The binder, an antibody Fv, covered a surface of a PadR family transcriptional regulator from Mogibacterium made up of helices, strands and the loops beside them. The helices presented tyrosines, a threonine, a glycine, a proline and a histidine among charged residues, while the strands were rich in lysine and arginine. All structures and binding effects were computed with a model rather than measured.

Target: MKNDKLSGNTEMLVLNLLNEKDMYGYEIIATLRQRSENVFDLKTGTLYPLLHQLEKKKYLKAYEQEVGGKRRKYYSITALGRAFVKEKELQWKVYMKAVNQVIDGK

Starting design: VH: QVQLVQSGAEVKKPGSSVKVSCKTSGGTDTEYEINWVRQAPGQGPEWMGRVDPNDGDTNYAQKFQGRITITADKSTSTAYMELSSLTSEDTAIYYCAREDLGWGWGALDYWGQGTLVTVSS VL: QSVLTQPPSASGTPGQRVTISCSGSSSNIGDYYVNWYQHLPGTAPKLLMSSDDDRPSGVPARFSGSKSGTSASLAISGLRSEDEADYYCASAGDDDVGLVFGGGTKLTVL

Computed backbone of the complex, before any changes:
């Protein structure tokens, strides 16, 4: 069983960015890297399979938009995806609280 | 116009290595990866691996792990594929191809002309 | 052996409609987009269709793509002599292979 909790957190982070605006795949990589100050450095070989899985789960959908004579494939979060993000953020907050209580010796 | 130009044909002995170059010109995009695909006589194309020229990150097909090295030199817009421990089964035409990261998912929008590598004993 | 299955040949006369099939599995075509490539011998291969049915800029409208389940199809309407070429389908896979290809279809224009 590989990084299921880490994988779920990656889904949450990607969908959270798309909750702000629609993005194409490489834009997601760049935004996540910049916003996390290089802590989260997703590679295309990780991101594109993840985007496929999220599309299959109906958490996002893709569309084409032409900008400056170049076609881009954009991703848009769905209502189901927004619900998933909200649930995952609550789970993450519960997990962080539990970890901090152990570290702090509550 | 984006163009990929590969190095010339090579004849190699079994056990040796080959290094094929692929120079990209005519475009201003920096959001792409270079893929390597080969086609042996009578066979369909076979994906070998890819490199992100911006940071050197690579992915290799499991079949070639341990014998393939793909690199990129961003300053010259040139990617390289090196295949070691050659056998006659490595005789093929080797292509480089550009994957546009705006599309993702392996759409190879521009291809090189191909490099014939012949491995003969 | 090629992971995706294509008929080795197809033919038609000018003006006809021709289809080329591409058969895969749930781990490739069923889960991932299909791309099509046209290869004229002596030239570099060319991206003909992307994302199952998207036609890249500069590709004539007489080319179209479709997908149903684990099968994809390339259709060429109004067949012309310059369409004589090899055609390959491709898709990503679930494993670490990256891309998988069909064996190719040689199209002859009679």

Binder residues are labelled HC (heavy chain) or LC (light chain) and numbered sequentially along each chain, not by an antibody numbering scheme. Each round compared one mutation with the parent, the best design up to that point.

## Round 1: HC W103S

With HC W103S in CDR-H3, the target was predicted to be engaged less well than by the parent, the starting design. Neither could be placed reliably on the target, so no contact explained the loss of performance when the large indole gave way to a small hydroxyl side chain. Tryptophan was kept.

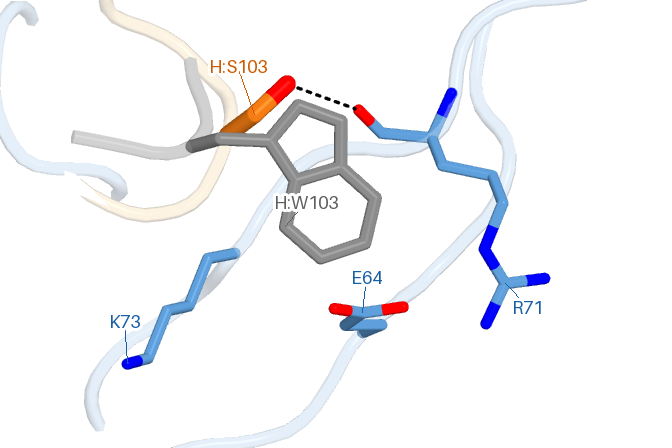
HC W103S near target Glu64, Arg71 and Lys73, with the old side chain in gray, the new one in orange and target residues in blue. Here and below, any dashes link polar atoms that lie close in one sampled model; a bond that most other predictions lack is treated as absent in the text.

## Round 2: HC E31K

Predicted binding after HC E31K, a charge reversal in CDR-H1, was worse than that of the parent. Both poses were again uncertain. A lysine may have been unwelcome near so basic a surface, but no contact could confirm this. Glutamate stayed.

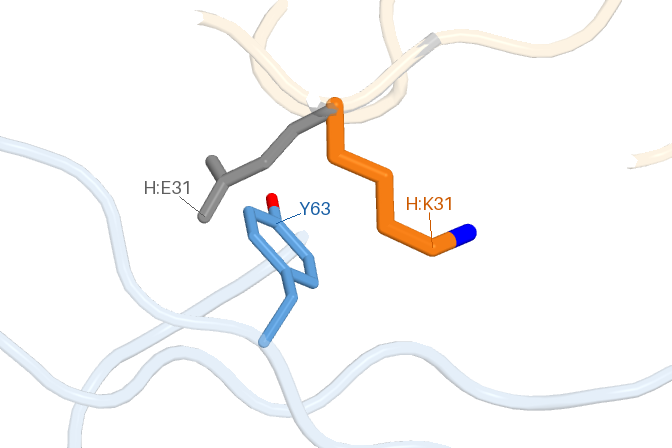
HC E31K near target Tyr63, with the old binder laid onto the new pose.

## Round 3: HC D52N

The call for HC D52N, in CDR-H2, was an improvement in predicted binding. Where the parent had no dependable pose, the variant settled on the target, with HC Asn52 just grazing target Tyr26. So faint a contact hardly explained the gain. Removing a charge while keeping the side chain's shape may have eased the approach to the aromatic ring. This variant became the parent.

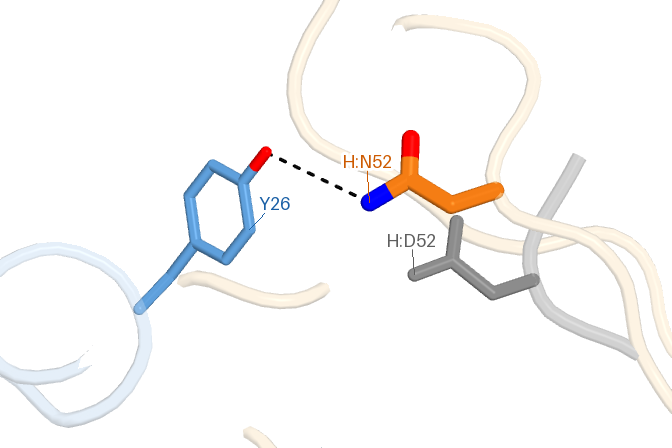
HC D52N beside target Tyr26.

## Round 4: HC E31M

The HC E31M variant was compared with the new parent, and its predicted binding was judged far worse. In the parent, HC Glu31 hydrogen-bonded to target Tyr24, lay against Tyr24 and Tyr26, and formed a salt bridge with Arg72. Methionine offered similar length but no carboxylate, and the pose became unreliable. Nonpolar packing alone was apparently insufficient, and the mutation was dropped.

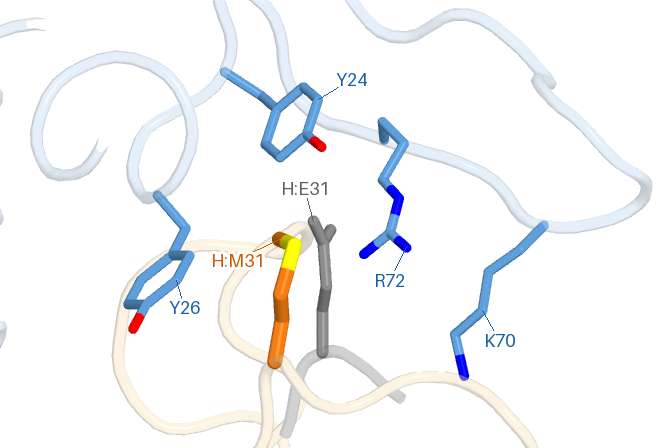
HC E31M among target Tyr24, Tyr26, Lys70 and Arg72.

## Round 5: HC N54D

With HC N54D in CDR-H2, the target was predicted to be engaged about as well as by the parent. Asparagine and aspartate each only brushed target Tyr26, suggesting that little depended on this side chain. The parent was unchanged.

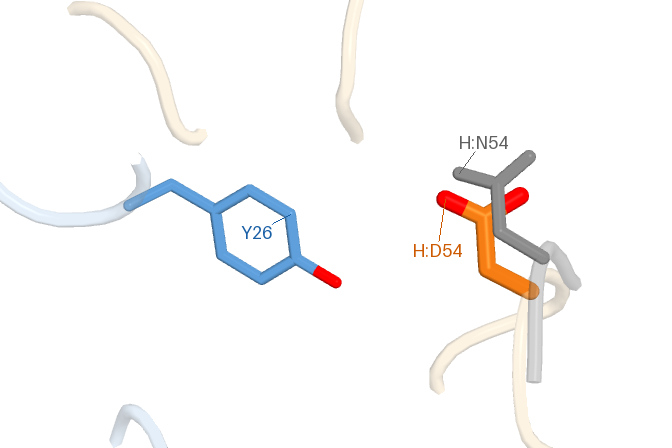
HC N54D beside target Tyr26.

## Round 6: LC D31K

Modelled binding after LC D31K, in CDR-L1, was far worse than that of the parent. LC Asp31 had formed a salt bridge with target Lys56 and a backbone hydrogen bond with His52, whereas the lysine variant had no trustworthy pose. Replacing an attraction with a possible repulsion may have been more than this particular parent could absorb. Aspartate was retained.

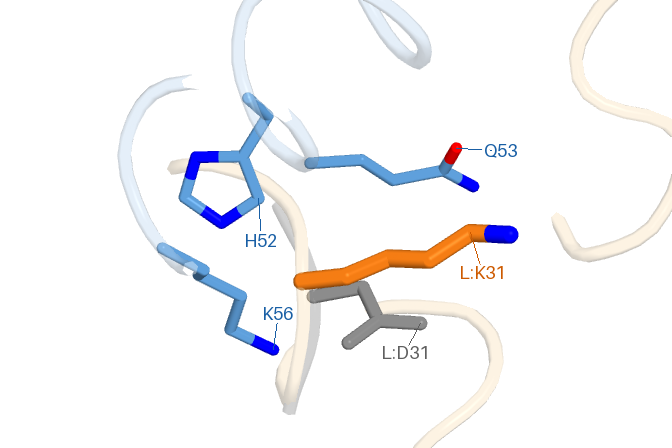
LC D31K near target His52, Gln53 and Lys56, with the variant laid onto the earlier design's pose.

## Round 7: HC D57M

For HC D57M, in CDR-H2, the prediction was greatly weakened binding. HC Asp57 had rested against target Lys43 and paired with its charge. Methionine could not form that salt bridge, which plausibly contributed to the loss of a defined pose. The mutation was not carried forward.

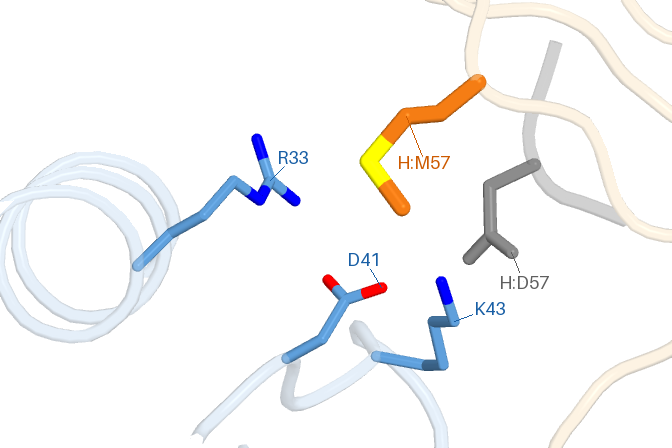
HC D57M near target Arg33, Asp41 and Lys43.

## Round 8: HC E33K

Set against the parent, the HC E33K variant in CDR-H1 was predicted to bind far worse. HC Glu33 had packed against target Thr44 and hydrogen-bonded to it. Lysine is longer, oppositely charged and unable to accept a side-chain hydrogen bond, any of which might explain why the variant could not be placed with confidence. Glutamate was kept.

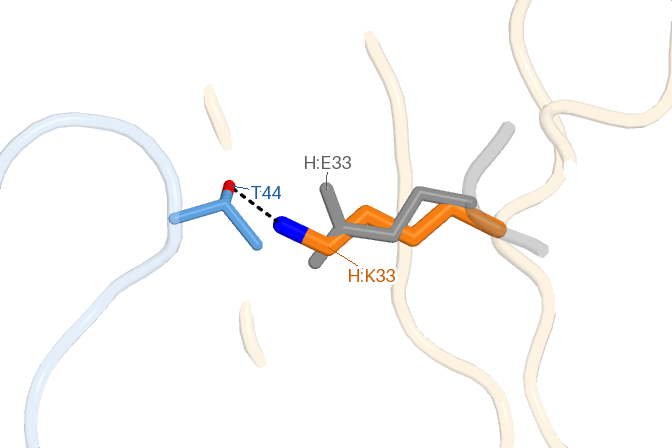
HC E33K beside target Thr44.

## Round 9: HC L101P

With HC L101P in CDR-H3, computed engagement of the target fell far below that of the parent. HC Leu101 had leaned on target Tyr26 and made a backbone hydrogen bond with Tyr48, and the variant had no reliable pose. Proline shortens the hydrophobic reach, removes the backbone NH and restricts the loop, so packing and backbone geometry may both have suffered. Leucine stayed.

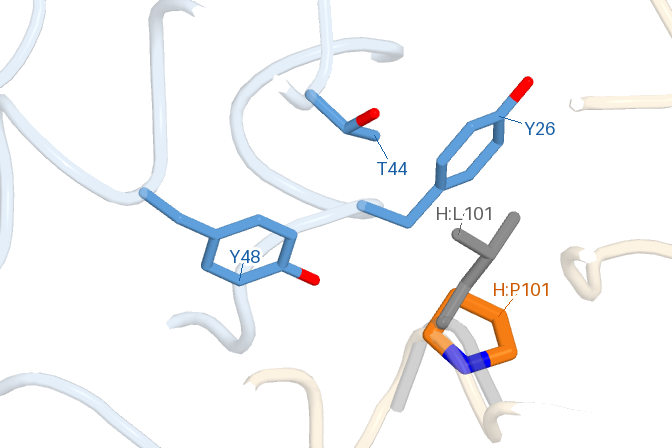
HC L101P among target Tyr26, Thr44 and Tyr48.

## Round 10: HC E31S

Predicted binding after HC E31S was far worse than that of the parent, and the pose was again uncertain. Serine was polar but probably too short to reproduce the contacts of HC Glu31 with target Tyr24, Tyr26 and Arg72. With lysine and methionine also faring worse, the position appeared to need both reach and a carboxylate. Glutamate remained.

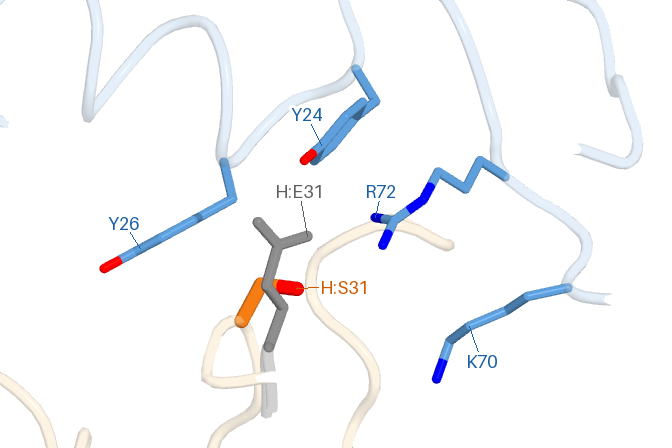
HC E31S among target Tyr24, Tyr26, Lys70 and Arg72.

## Round 11: HC E99D

HC E99D, in CDR-H3, was predicted to improve binding over the parent. Neither glutamate nor aspartate touched the target consistently, but contacts shifted elsewhere. HC Leu101 gained packing against target Tyr48, and HC Trp105 against Gly45, while LC Tyr33 traded packing on Lys73 for packing on His52. The shorter acid may have reseated CDR-H3 closer to the target helix. This variant became the parent.

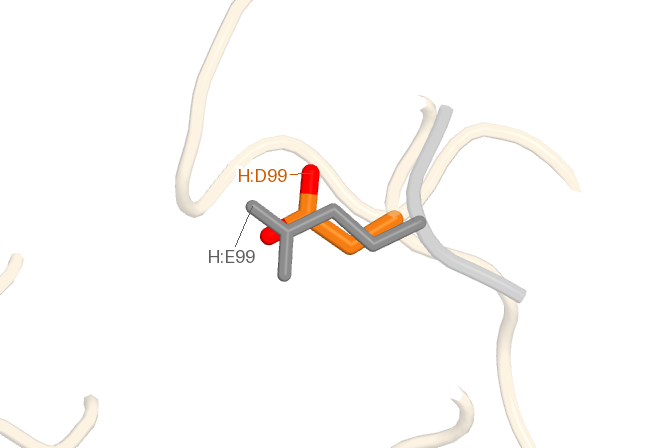
HC E99D, with no target residue close enough to be drawn.

## Round 12: LC A92I

The LC A92I variant, in CDR-L3, was assessed against the parent, and its predicted binding was judged far better. Neither residue made a lasting target contact. Elsewhere, HC Asp55 replaced HC Asp57 as the salt-bridge partner of target Lys43, and HC Glu31 lost its salt bridge with Arg72. These shifts did not account for so large a gain, although the bulkier, branched isoleucine may have braced the loops from within. It was carried forward.

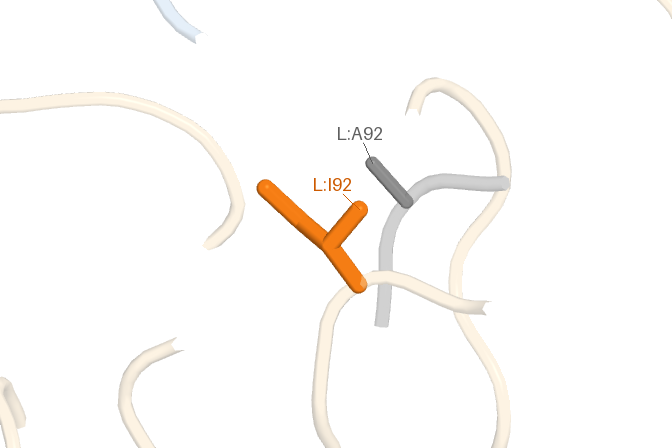
LC A92I, with no target residue close enough to be drawn.

## Round 13: HC N54D

With HC N54D introduced into this newer parent, predicted engagement of the target was again about the same. HC Asn54 had only skimmed target Tyr26, whereas aspartate packed against it and formed a hydrogen bond. HC Asp55 also gained a salt bridge with target Arg33. The added contacts brought no clear benefit, perhaps because stripping water from another charge offset them. Asparagine was kept.

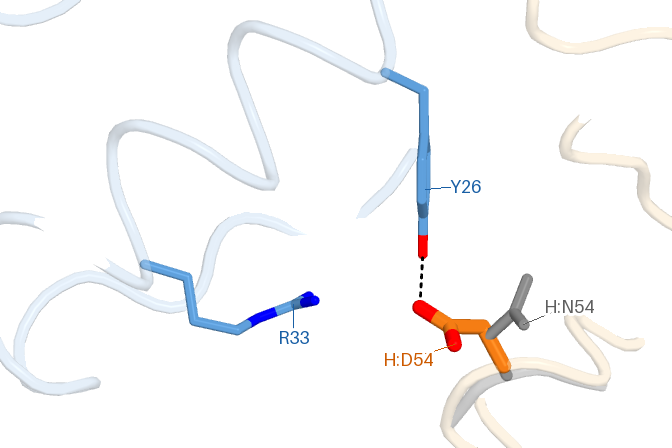
HC N54D near target Tyr26 and Arg33.

## Round 14: LC D31K

Computed binding after LC D31K was this time on par with that of the parent. The salt bridge with target Lys56 and the backbone hydrogen bond with His52 gave way to glancing contacts, and LC Tyr33 lost its hydrogen bond to target Glu55. The contrast with round 6 suggested that a binder carrying HC Asp99 and LC Ile92 depended less on this region. The mutation was not adopted.

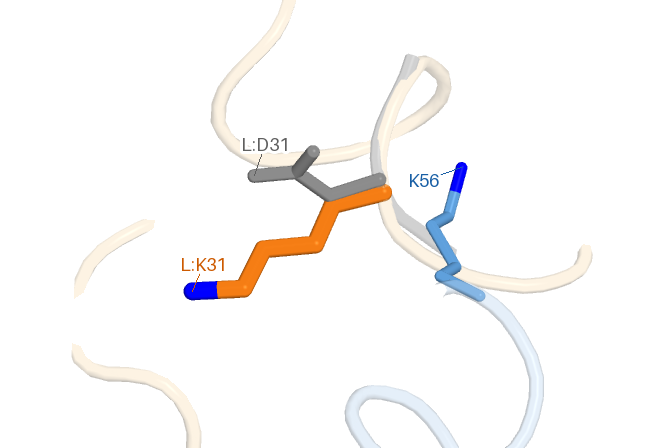
LC D31K beside target Lys56.

## Round 15: HC W105Y

The prediction for HC W105Y, in CDR-H3, was much weaker binding than for the parent. HC Trp105 had covered target Thr44, Gly45, Tyr48 and Pro49, whereas tyrosine reached only Tyr48. HC Glu31 regained its salt bridge with target Arg72, and LC Tyr33 replaced LC Ser51 in hydrogen-bonding to Lys73, but these did not compensate. The broad indole probably suited the flat patch around the glycine better than a single ring. Tryptophan was retained.

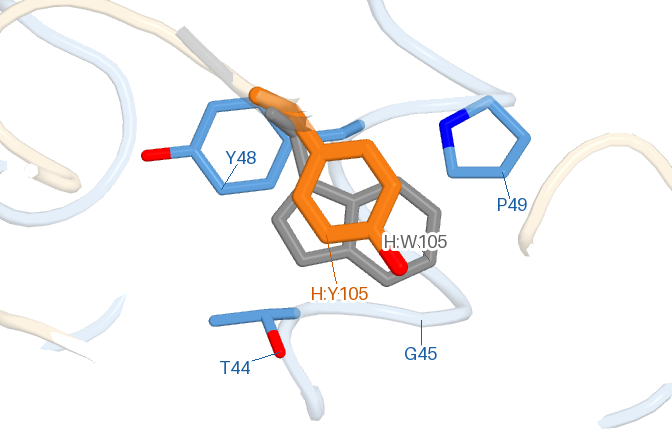
HC W105Y against target Thr44, Gly45, Tyr48 and Pro49.

## The best design and what the target wanted

The best design came from round 12 and carried HC D52N, HC E99D and LC A92I. It was predicted to bind far better than the start, with a moderately confident interface.

Final design: VH: QVQLVQSGAEVKKPGSSVKVSCKTSGGTDTEYEINWVRQAPGQGPEWMGRVNPNDGDTNYAQKFQGRITITADKSTSTAYMELSSLTSEDTAIYYCARDDLGWGWGALDYWGQGTLVTVSS VL: QSVLTQPPSASGTPGQRVTISCSGSSSNIGDYYVNWYQHLPGTAPKLLMSSDDDRPSGVPARFSGSKSGTSASLAISGLRSEDEADYYCASIGDDDVGLVFGGGTKLTVL

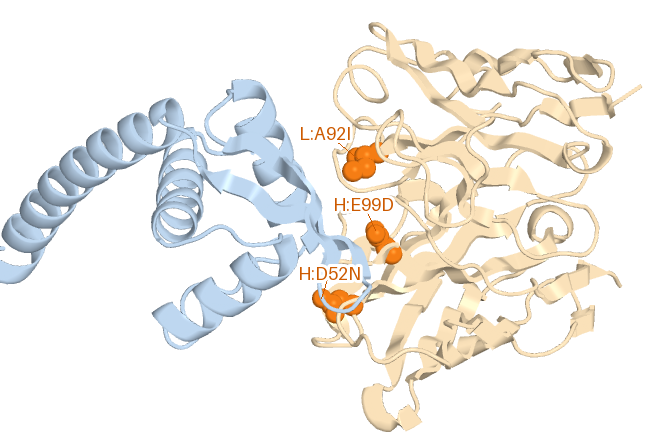
The whole final complex, with the target in pale blue, the binder in pale orange and side chains that differ from the start as orange spheres.

The predictions favored large hydrophobic side chains in CDR-H3. HC Trp105 covered the target helix from Thr44 to Pro49, HC Leu101 packed among Tyr26, Thr44 and Tyr48, and HC Trp103 lay across Glu64, Arg71, Arg72 and Lys73. Beside this core, they favored glutamates at HC 31 and HC 33, hydrogen-bonded to target Tyr24 and Thr44, and a neutral asparagine at HC 52, which in the final model hydrogen-bonded to Tyr26.

Acidic residues met the basic rim. HC Asp29 and Asp100 paired with target Lys70, HC Asp55 with Lys43, LC Asp31 with Lys56 and LC Asp54 with Arg71, while HC Asp57 packed against Lys43. LC Tyr32 and Tyr33 rested on target His52. Of these positions, only HC 57 and LC 31 were tested, and the latter tolerated lysine in the later parent. Away from the target, aspartate at HC 99 and isoleucine at LC 92 were preferred, probably for their effect on the loops.

The predictions argued against shrinking either tryptophan, placing proline at HC 101, or removing the acids at HC 31, 33 and 57. They also cautioned against equating added polar contacts with progress, since those of HC Asp54 left modelled binding essentially unchanged.